Designing a nanobody against a glycogen-binding domain

A tryptophan, flanked on its strand by a methionine and a leucine, marks the binding site on this target, an AMP-activated protein kinase glycogen-binding domain-containing protein from Verrucomicrobiota. Every structure and outcome here is computed, and none is measured in an experiment.

Target sequence: MKWNRLRRKNMKTKGEKVYTSFELKAPSAEEVMVCGDFTEWESKARRLRRLKSGLWKATLKLPRGDHQYRFKVDGMWLNDPSCSGQIDNGLGGLNSIVTVE

Starting nanobody: QVQLVESGGGLVQPGGSLRLSCVDSRSISSIIQMNWYRQAPGKERELVAALLANGGTSYADSVKGRFTISRDNAKNTVYLQMRDLKPEDTAVYYCNLFDFDAGKPAPWGQGTQVTVSS

Modelled complex:
């Protein structure tokens, strides 16, 4: 039932939602989506907007805490290259992790 | 433009092994992500393994411990070593990559068929 009592204590969610930016440089892509626990994965995937620089961006309000996500770029799943929290700890990890503070 | 060619598929009995290859027609840069996908009849294409830009590897739960992704830069080749194959692994396998210098994914190849007959 509980994942880990000590880990749960240290990962408490404050319940507030905070604006969180997702960015990907893909100047030649035609479509970039972000899919994560917060979009019910593919079901409500969020489309990023392309800026003139070739940077794609979206801003979402997320609860504080850790969230898993991936980009989908012209049909290819892509981990966030800027994310240092891409940890495969054996728990099912094809996903990037962002910590919302 | 990167052109990818998948190979190494075939017919194998349950419990058997295959090694798939994905060959780039040009030199692969050191800053890429490479994925292996599979698509069974009547199902959506699913991600099964990834070689990340930072050099890490990641796997779908259904193949973890049985499949290994690796790269040989000298041969411009990414491999998917598949062991302990099961009938549910039957699919067309595709590789794809994102070259961070190019800023878009490579075009899909034709894939390579893997058939695990029970």
């Amino acid at each position: 039932m509980k994942w880990n009592r000590l880990r749960r204590k240290n990962m408490k969610t404050k319940g507030e939602k905070v604006y969180t930016s997702f960015e990907l440089k893909a100047p030649s892509a035609e479509e970039v989506m972000v899919c994560g626990d917060f979009t019910e994965w593919e079901s409500k995937a969020r489309r990023l907007r392309r800026l003139k620089s070739g940077l794609w961006k979206a801003t979402l309000k997320l609860p504080r805490g850790d969230h898993q996500y991936r980009f989908k770029v012209d049909g290819m799943w892509l981990n966030d290259p800027s994310c240092s929290g891409q940890i495969d700890n054996g728990l099912g990890g094809l996903n990037s992790i962002v910590t919302v503070e | 433009q990167v052109q990818l060619v998948e190979s190494g598929g075939g017919l194998v009995q349950p419990g058997g092994s295959l090694r798939l290859s994905c060959v780039d027609s040009r030199s692969i840069s050191s800053i890429i992500q490479m994925n292996w996908y599979r698509q069974a009849p009547g199902k959506e294409r699913e991600l099964v393994a990834a070689l990340l830009a930072n050099g890490g590897t990641s796997y779908a739960d259904s193949v973890k411990g049985r499949f290994t992704i690796s790269r040989d830069n000298a041969k411009n080749t990414v491999y998917l070593q598949m062991r302990d194959l099961k009938p549910e692994d039957t699919a067309v396998y595709y590789c794809n990559l994102f070259d961070f210098d190019a800023g878009k994914p490579a075009p899909w190849g034709q894939g390579t068929q893997v058939t695990v007959s029970s």

Numbering is sequential along each chain, with no antibody scheme. The tryptophan is the target's Trp77, whose backbone forms hydrogen bonds with the binder's Asn35 and Tyr37. To one side, the binder's CDR3 covers the target's Val73, Met76 and Leu78 and reaches the loop at Ser28. To the other, CDR2 meets the target's Asn79, Gly93 and Leu94. Each round mutates the current lead, the best design so far, which is initially the starting nanobody.

1. Are S58K and Y59R together harmful or helpful? Helpful, the prediction says. In the binder's CDR2, Ser58 bonds to the backbone of the target's Gly93 and Leu94. The longer lysine gives up those bonds, stays against Leu94 and reaches Asn95, bonding to its backbone. Position 59 only grazes the target before and after, so lysine is the likelier contributor, though the pair is not separated. Both mutations enter the current lead.

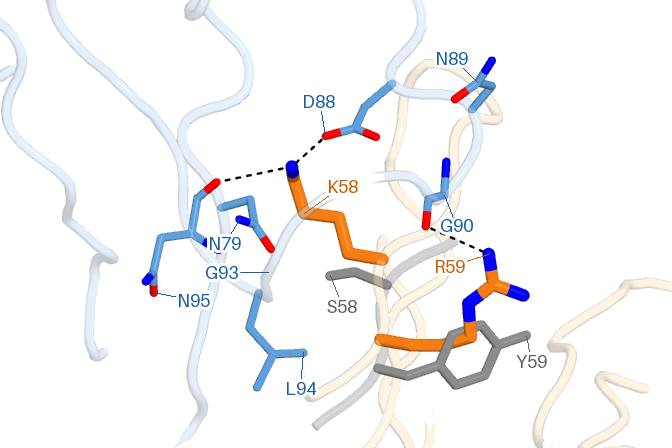
S58K and Y59R near the target's Gly93, Leu94 and Asn95, with old side chains gray, new ones orange and target residues blue. Each close-up shows one of several predicted models, with close polar atoms joined by dashes; the discussion ignores those that don't recur across predictions.

2. What happens to predicted affinity when R59G, F98Y and G103K are introduced? It falls sharply, and no reliable pose emerges. The binder's Phe98 normally rests on the target's Ala26, Val73, Met76 and Leu78, a greasy patch that may not welcome a hydroxyl. The binder's Gly103 pairs backbone to backbone with the target's Ser28 and Ala29, while Arg59 makes little contact. Either CDR3 mutation is a plausible culprit.

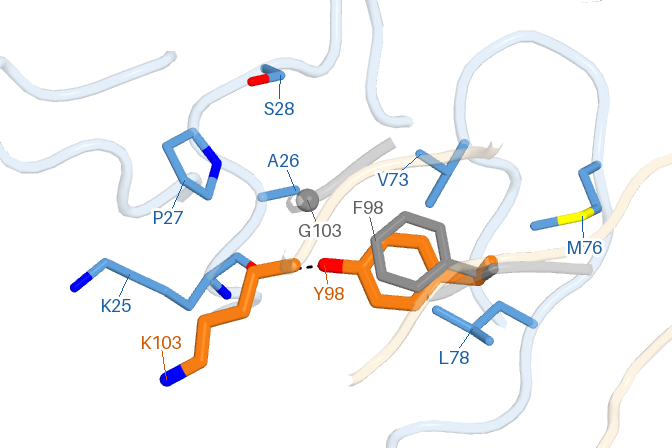
F98Y and G103K beside the target's Ala26, Ser28, Val73 and Met76.

3. Is the L52Y variant a stronger or weaker binder than the current lead? Much weaker, as modelled. The binder's Leu52, in CDR2, lies against the target's Asn79. With tyrosine there is no dependable pose to inspect, but the larger ring may not fit the way this design docks.

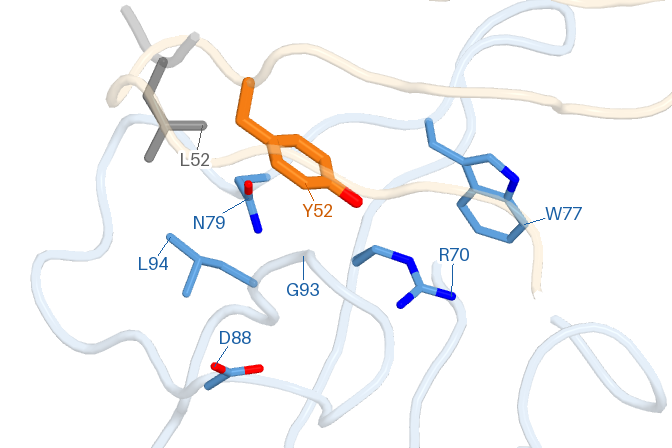
L52Y with the target's Trp77, Asn79 and Leu94.

4. Do N54G, G56N and K58Q harm or help? They are predicted to harm. The binder's Asn54 bonds to the backbone of the target's Gln86, a link that glycine loses, while the new Asn56 finds the backbone of the target's Ser84. Gln58 trades lysine's hold on the target's Asn95 for Gly93, and several framework contacts disappear, including Tyr37's packing on the target's Trp77. The new bonds apparently do not cover the losses.

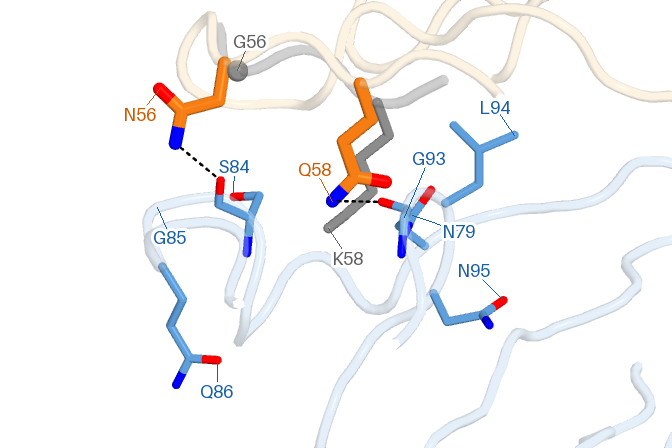
K58Q and G56N near the target's Ser84, Gly93, Leu94 and Asn95.

5. How does affinity respond to R59L, F98L and P105S? Computed affinity drops steeply, with no trustworthy pose. The binder's Pro105 sits on the target's Val73, Asp74 and Met76, next to the patch under Phe98. Leucine offers less surface than phenylalanine, and serine is more polar and flexible than proline, so this hydrophobic cover probably suffers. A role for R59L cannot be excluded.

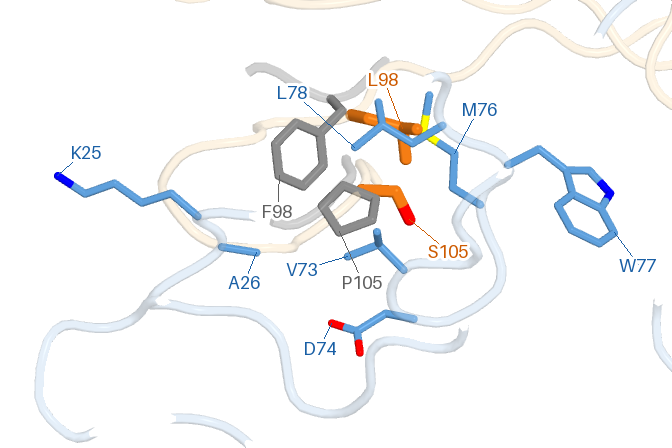
P105S and F98L, laid onto the earlier design's pose, by the target's Val73, Asp74 and Met76.

6. Is a variant with Q33Y and G103Y stronger or weaker? Far weaker in the prediction, which cannot place it with confidence. The binder's Gln33, in CDR1, touches the target's Leu78 and bonds to both the backbone and side chain of Asn79. Tyrosine is unlikely to reproduce that amide's bonds, and a ring at 103 could crowd the target's Ser28 loop.

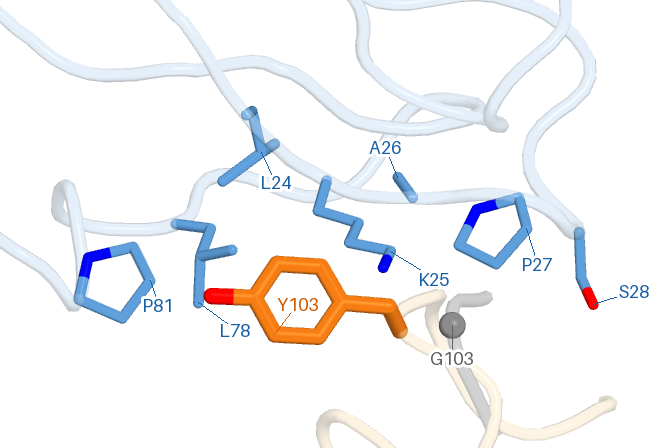
G103Y beside the target's Ala26, Pro27 and Ser28.

7. Is N96I harmful or helpful? Very harmful, by the model's account. The binder's Asn96, at the base of CDR3, lies against the target's Met76. Isoleucine might seem a natural partner for methionine, yet no convincing pose remains. The contacts do not explain this, though a branched side chain could disturb the base of the loop.

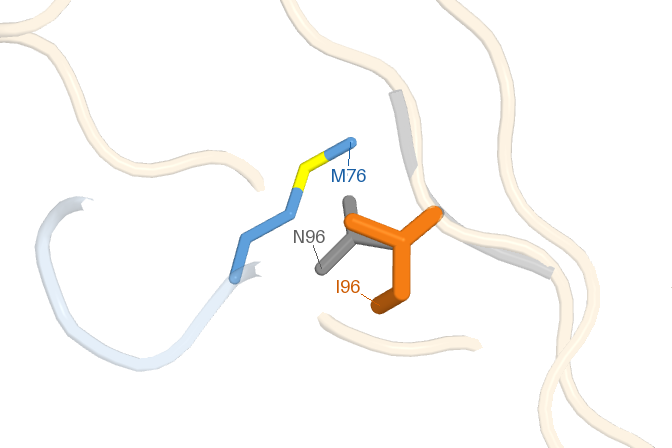
N96I, laid onto the earlier design's pose, next to the target's Met76.

8. What do N54S, F98H and K104E do to affinity? They are expected to lower it greatly, and the docking becomes uncertain. Serine shortens the side chain that reaches the target's Gln86, histidine brings a polar ring to the hydrophobic patch, and glutamate reverses the charge beside the target's Ser28. Their separate effects are unknown.

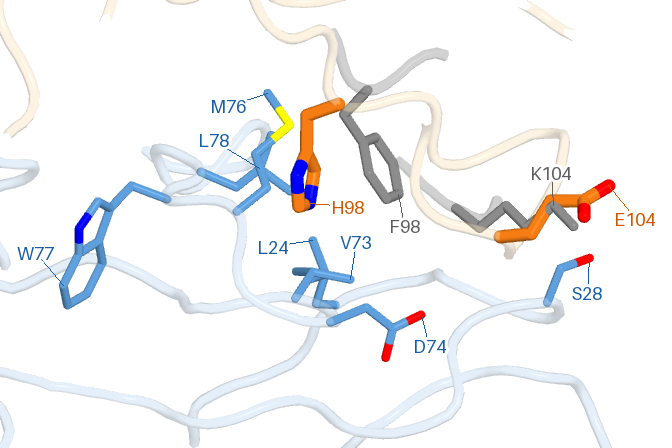
F98H and K104E, laid onto the earlier design's pose, near the target's Ser28, Val73 and Met76.

9. Does the G103N variant bind more strongly or more weakly? Much more weakly, the model predicts, and without a settled pose. This single mutation shows that the binder's Gly103 matters. Its backbone pairing with the target's Ser28 and Ala29 may need a turn or a close approach that only glycine allows, which also fits the lysine and tyrosine variants.

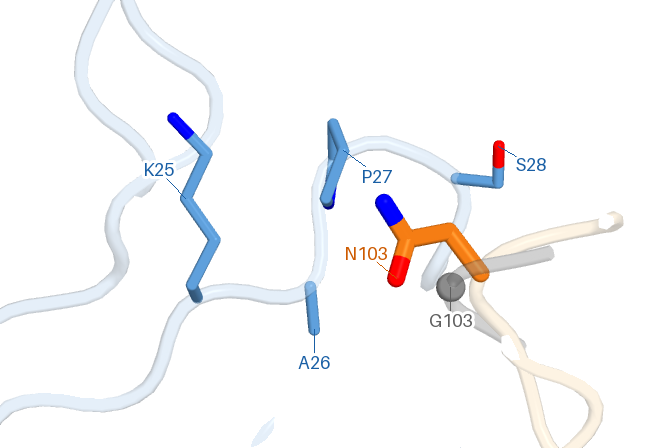
G103N beside the target's Ala26, Pro27 and Ser28.

10. Does N54Y hurt or help? It helps, according to the prediction. The binder's Asn54 gives up its bond to the backbone of the target's Gln86, and tyrosine merely brushes Pro81. These contacts do not account for the gain, but they suggest that the bond is dispensable. Tyr54 joins the current lead.

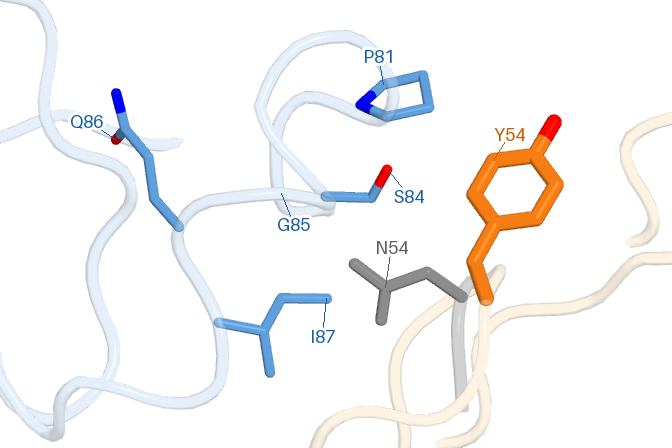
N54Y near the target's Pro81, Ser84 and Gln86.

11. What happens to affinity with K58S? Predicted affinity falls. In the current lead, the binder's Lys58 bonds to the backbone of the target's Leu91 and Asn95. Serine still touches Gly93 and Leu94 but makes neither bond. The pose shifts, and despite new contacts elsewhere, the binder's Tyr37 and Leu47 lose their hold on the target's Trp77. Lysine's reach seems useful, supporting the reading of round 1.

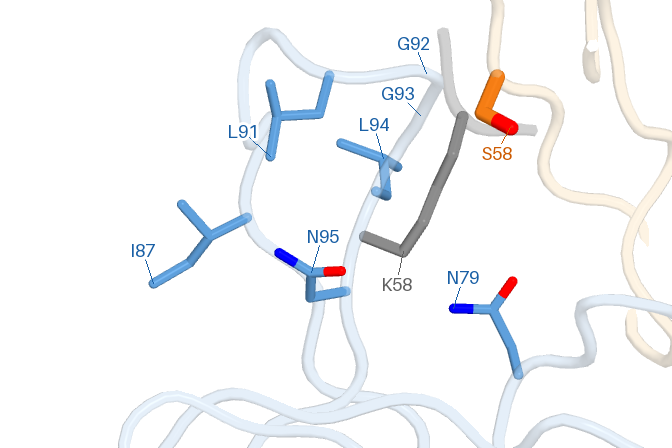
K58S by the target's Leu91, Gly93, Leu94 and Asn95.

12. Is the variant with L52Y and K58S stronger or weaker than the current lead? It is modelled as far weaker. Tyr52 keeps leucine's contact with the target's Asn79, adds Leu94 and bonds to its backbone, while Ser58 touches only Gly93. The binder shifts, and its Gln33 loses the bond to the side chain of Asn79. This is a bigger setback than K58S alone, so tyrosine seems costly here despite its added contacts.

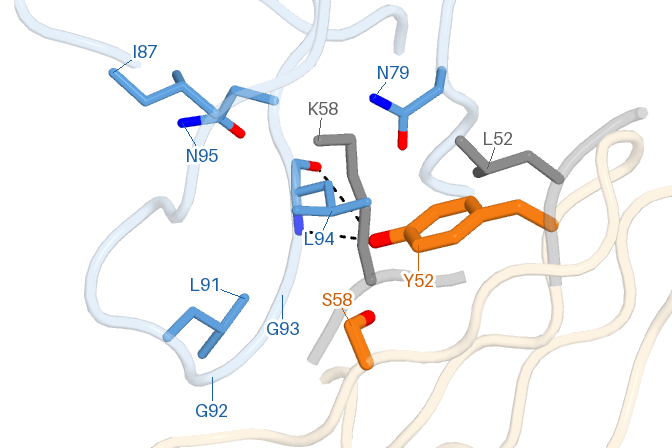
K58S and L52Y among the target's Asn79, Gly93, Leu94 and Asn95.

13. Are N35K and F98M harmful or helpful? Severely harmful in the computation, which yields no firm pose. The binder's Asn35 touches the target's Met76 and bonds to the backbone of Trp77, a central spot where a long, charged lysine may be hard to bury. Methionine keeps position 98 hydrophobic but lacks the flat ring. Either could be responsible.

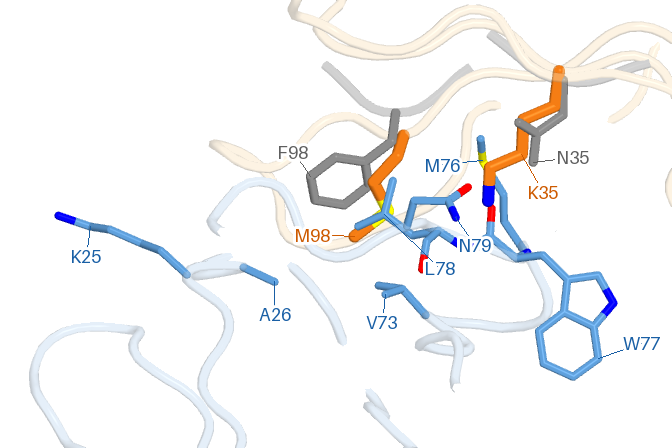
F98M and N35K, laid onto the earlier design's pose, by the target's Met76, Trp77 and Leu78.

14. Where does affinity go with Q33T, Y54V and R59M? Far down, as predicted, with the pose left in doubt. The binder's Tyr54 and Arg59 have only glancing contacts, whereas Gln33 bonds twice to the target's Asn79. Threonine may be too short to do so, although round 10 warns that a lightly touching position can matter too.

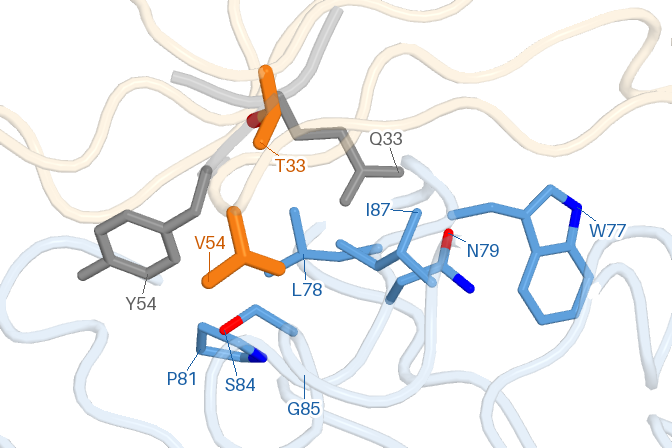
Q33T and Y54V, laid onto the earlier design's pose, near the target's Leu78, Asn79 and Pro81.

15. Do L52Y and A106S make a stronger or weaker binder? A much weaker one is predicted, with no credible pose. The binder's Ala106, in CDR3, has no consistent target contact, so suspicion falls on replacing Leu52 beside the target's Asn79, as in round 3.

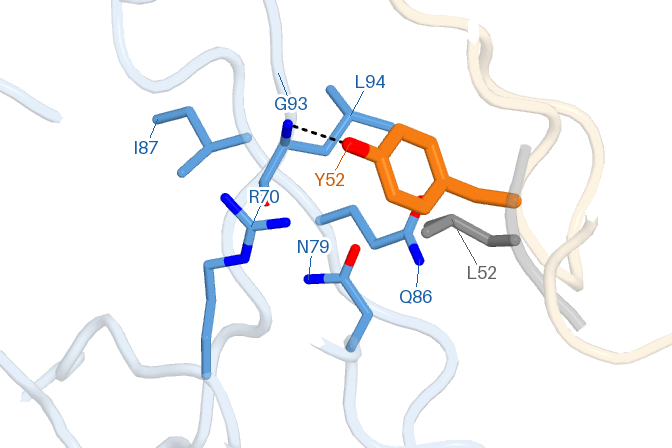
L52Y with the target's Asn79, Gly93 and Leu94.

16. Are I32Y, L52Y and G56T harmful or helpful? Helpful, the model indicates, and all three are kept. The binder's Ile32 has no lasting contact, but Tyr32 lies across the target's Leu78, Asn79 and Pro81 and bonds to the backbone of Asn79 and Asp80. Tyr52 now bonds to the target's Asn79 and the Leu94 backbone, and rests on Gly93 and Leu94. Position 56 loses its faint touch on the target's Asp88. The pose shifts, and the binder's Gln33 swaps its bond to the Asn79 side chain for one to the Trp77 backbone. Tyr32 may support a pose that suits Tyr52, though no variant isolates its role.

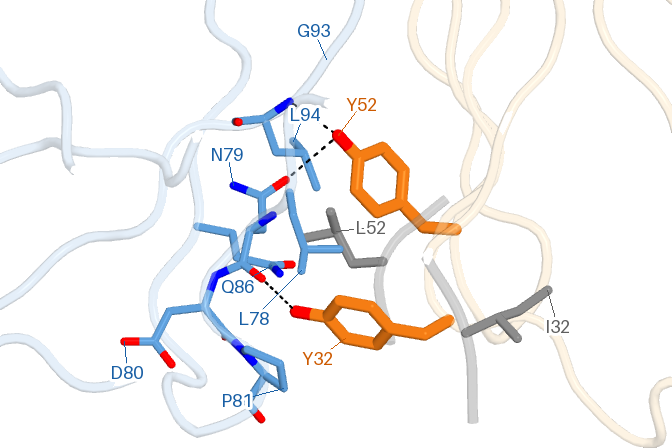
L52Y and I32Y around the target's Leu78, Asn79, Pro81 and Leu94.

The round 16 design is the best overall, carrying I32Y, L52Y, N54Y, G56T, S58K and Y59R. It is predicted to bind far better than the starting nanobody, through a confidently modelled interface.

Final nanobody: QVQLVESGGGLVQPGGSLRLSCVDSRSISSIYQMNWYRQAPGKERELVAALYAYGTTKRADSVKGRFTISRDNAKNTVYLQMRDLKPEDTAVYYCNLFDFDAGKPAPWGQGTQVTVSS

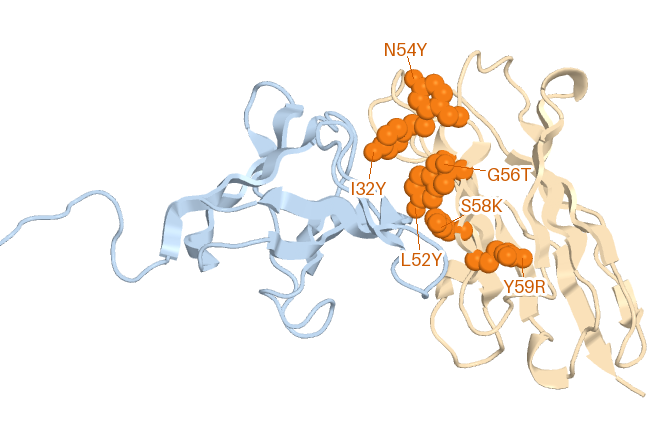
The whole final complex, with the target pale blue, the binder pale orange and side chains that differ from the start as orange spheres.

What does this target want? The predictions favor hydrogen bonds to its exposed backbone from Trp77 to Asp80, supplied by the binder's Tyr32, Gln33, Asn35 and Tyr37, with Leu47 against the tryptophan. They favor hydrophobic cover over the target's Val73, Met76 and Leu78, provided by the binder's Phe98 and Pro105, along with Asn96 beside Met76 and glycine at 103 against the Ser28 loop. In CDR2 they favor tyrosine at 54 and a long, positive lysine at 58, which in the final model forms a salt bridge with the target's Asp88.

The predictions argue against isoleucine at binder position 96, a side chain at 103 and a short serine at 58. Every variant replacing Gln33, Asn35, Phe98 or Pro105 also fares badly, although each carries other mutations. Tyrosine at 52 is favored only in the company of Tyr32 and Thr56, so it should not be borrowed on its own.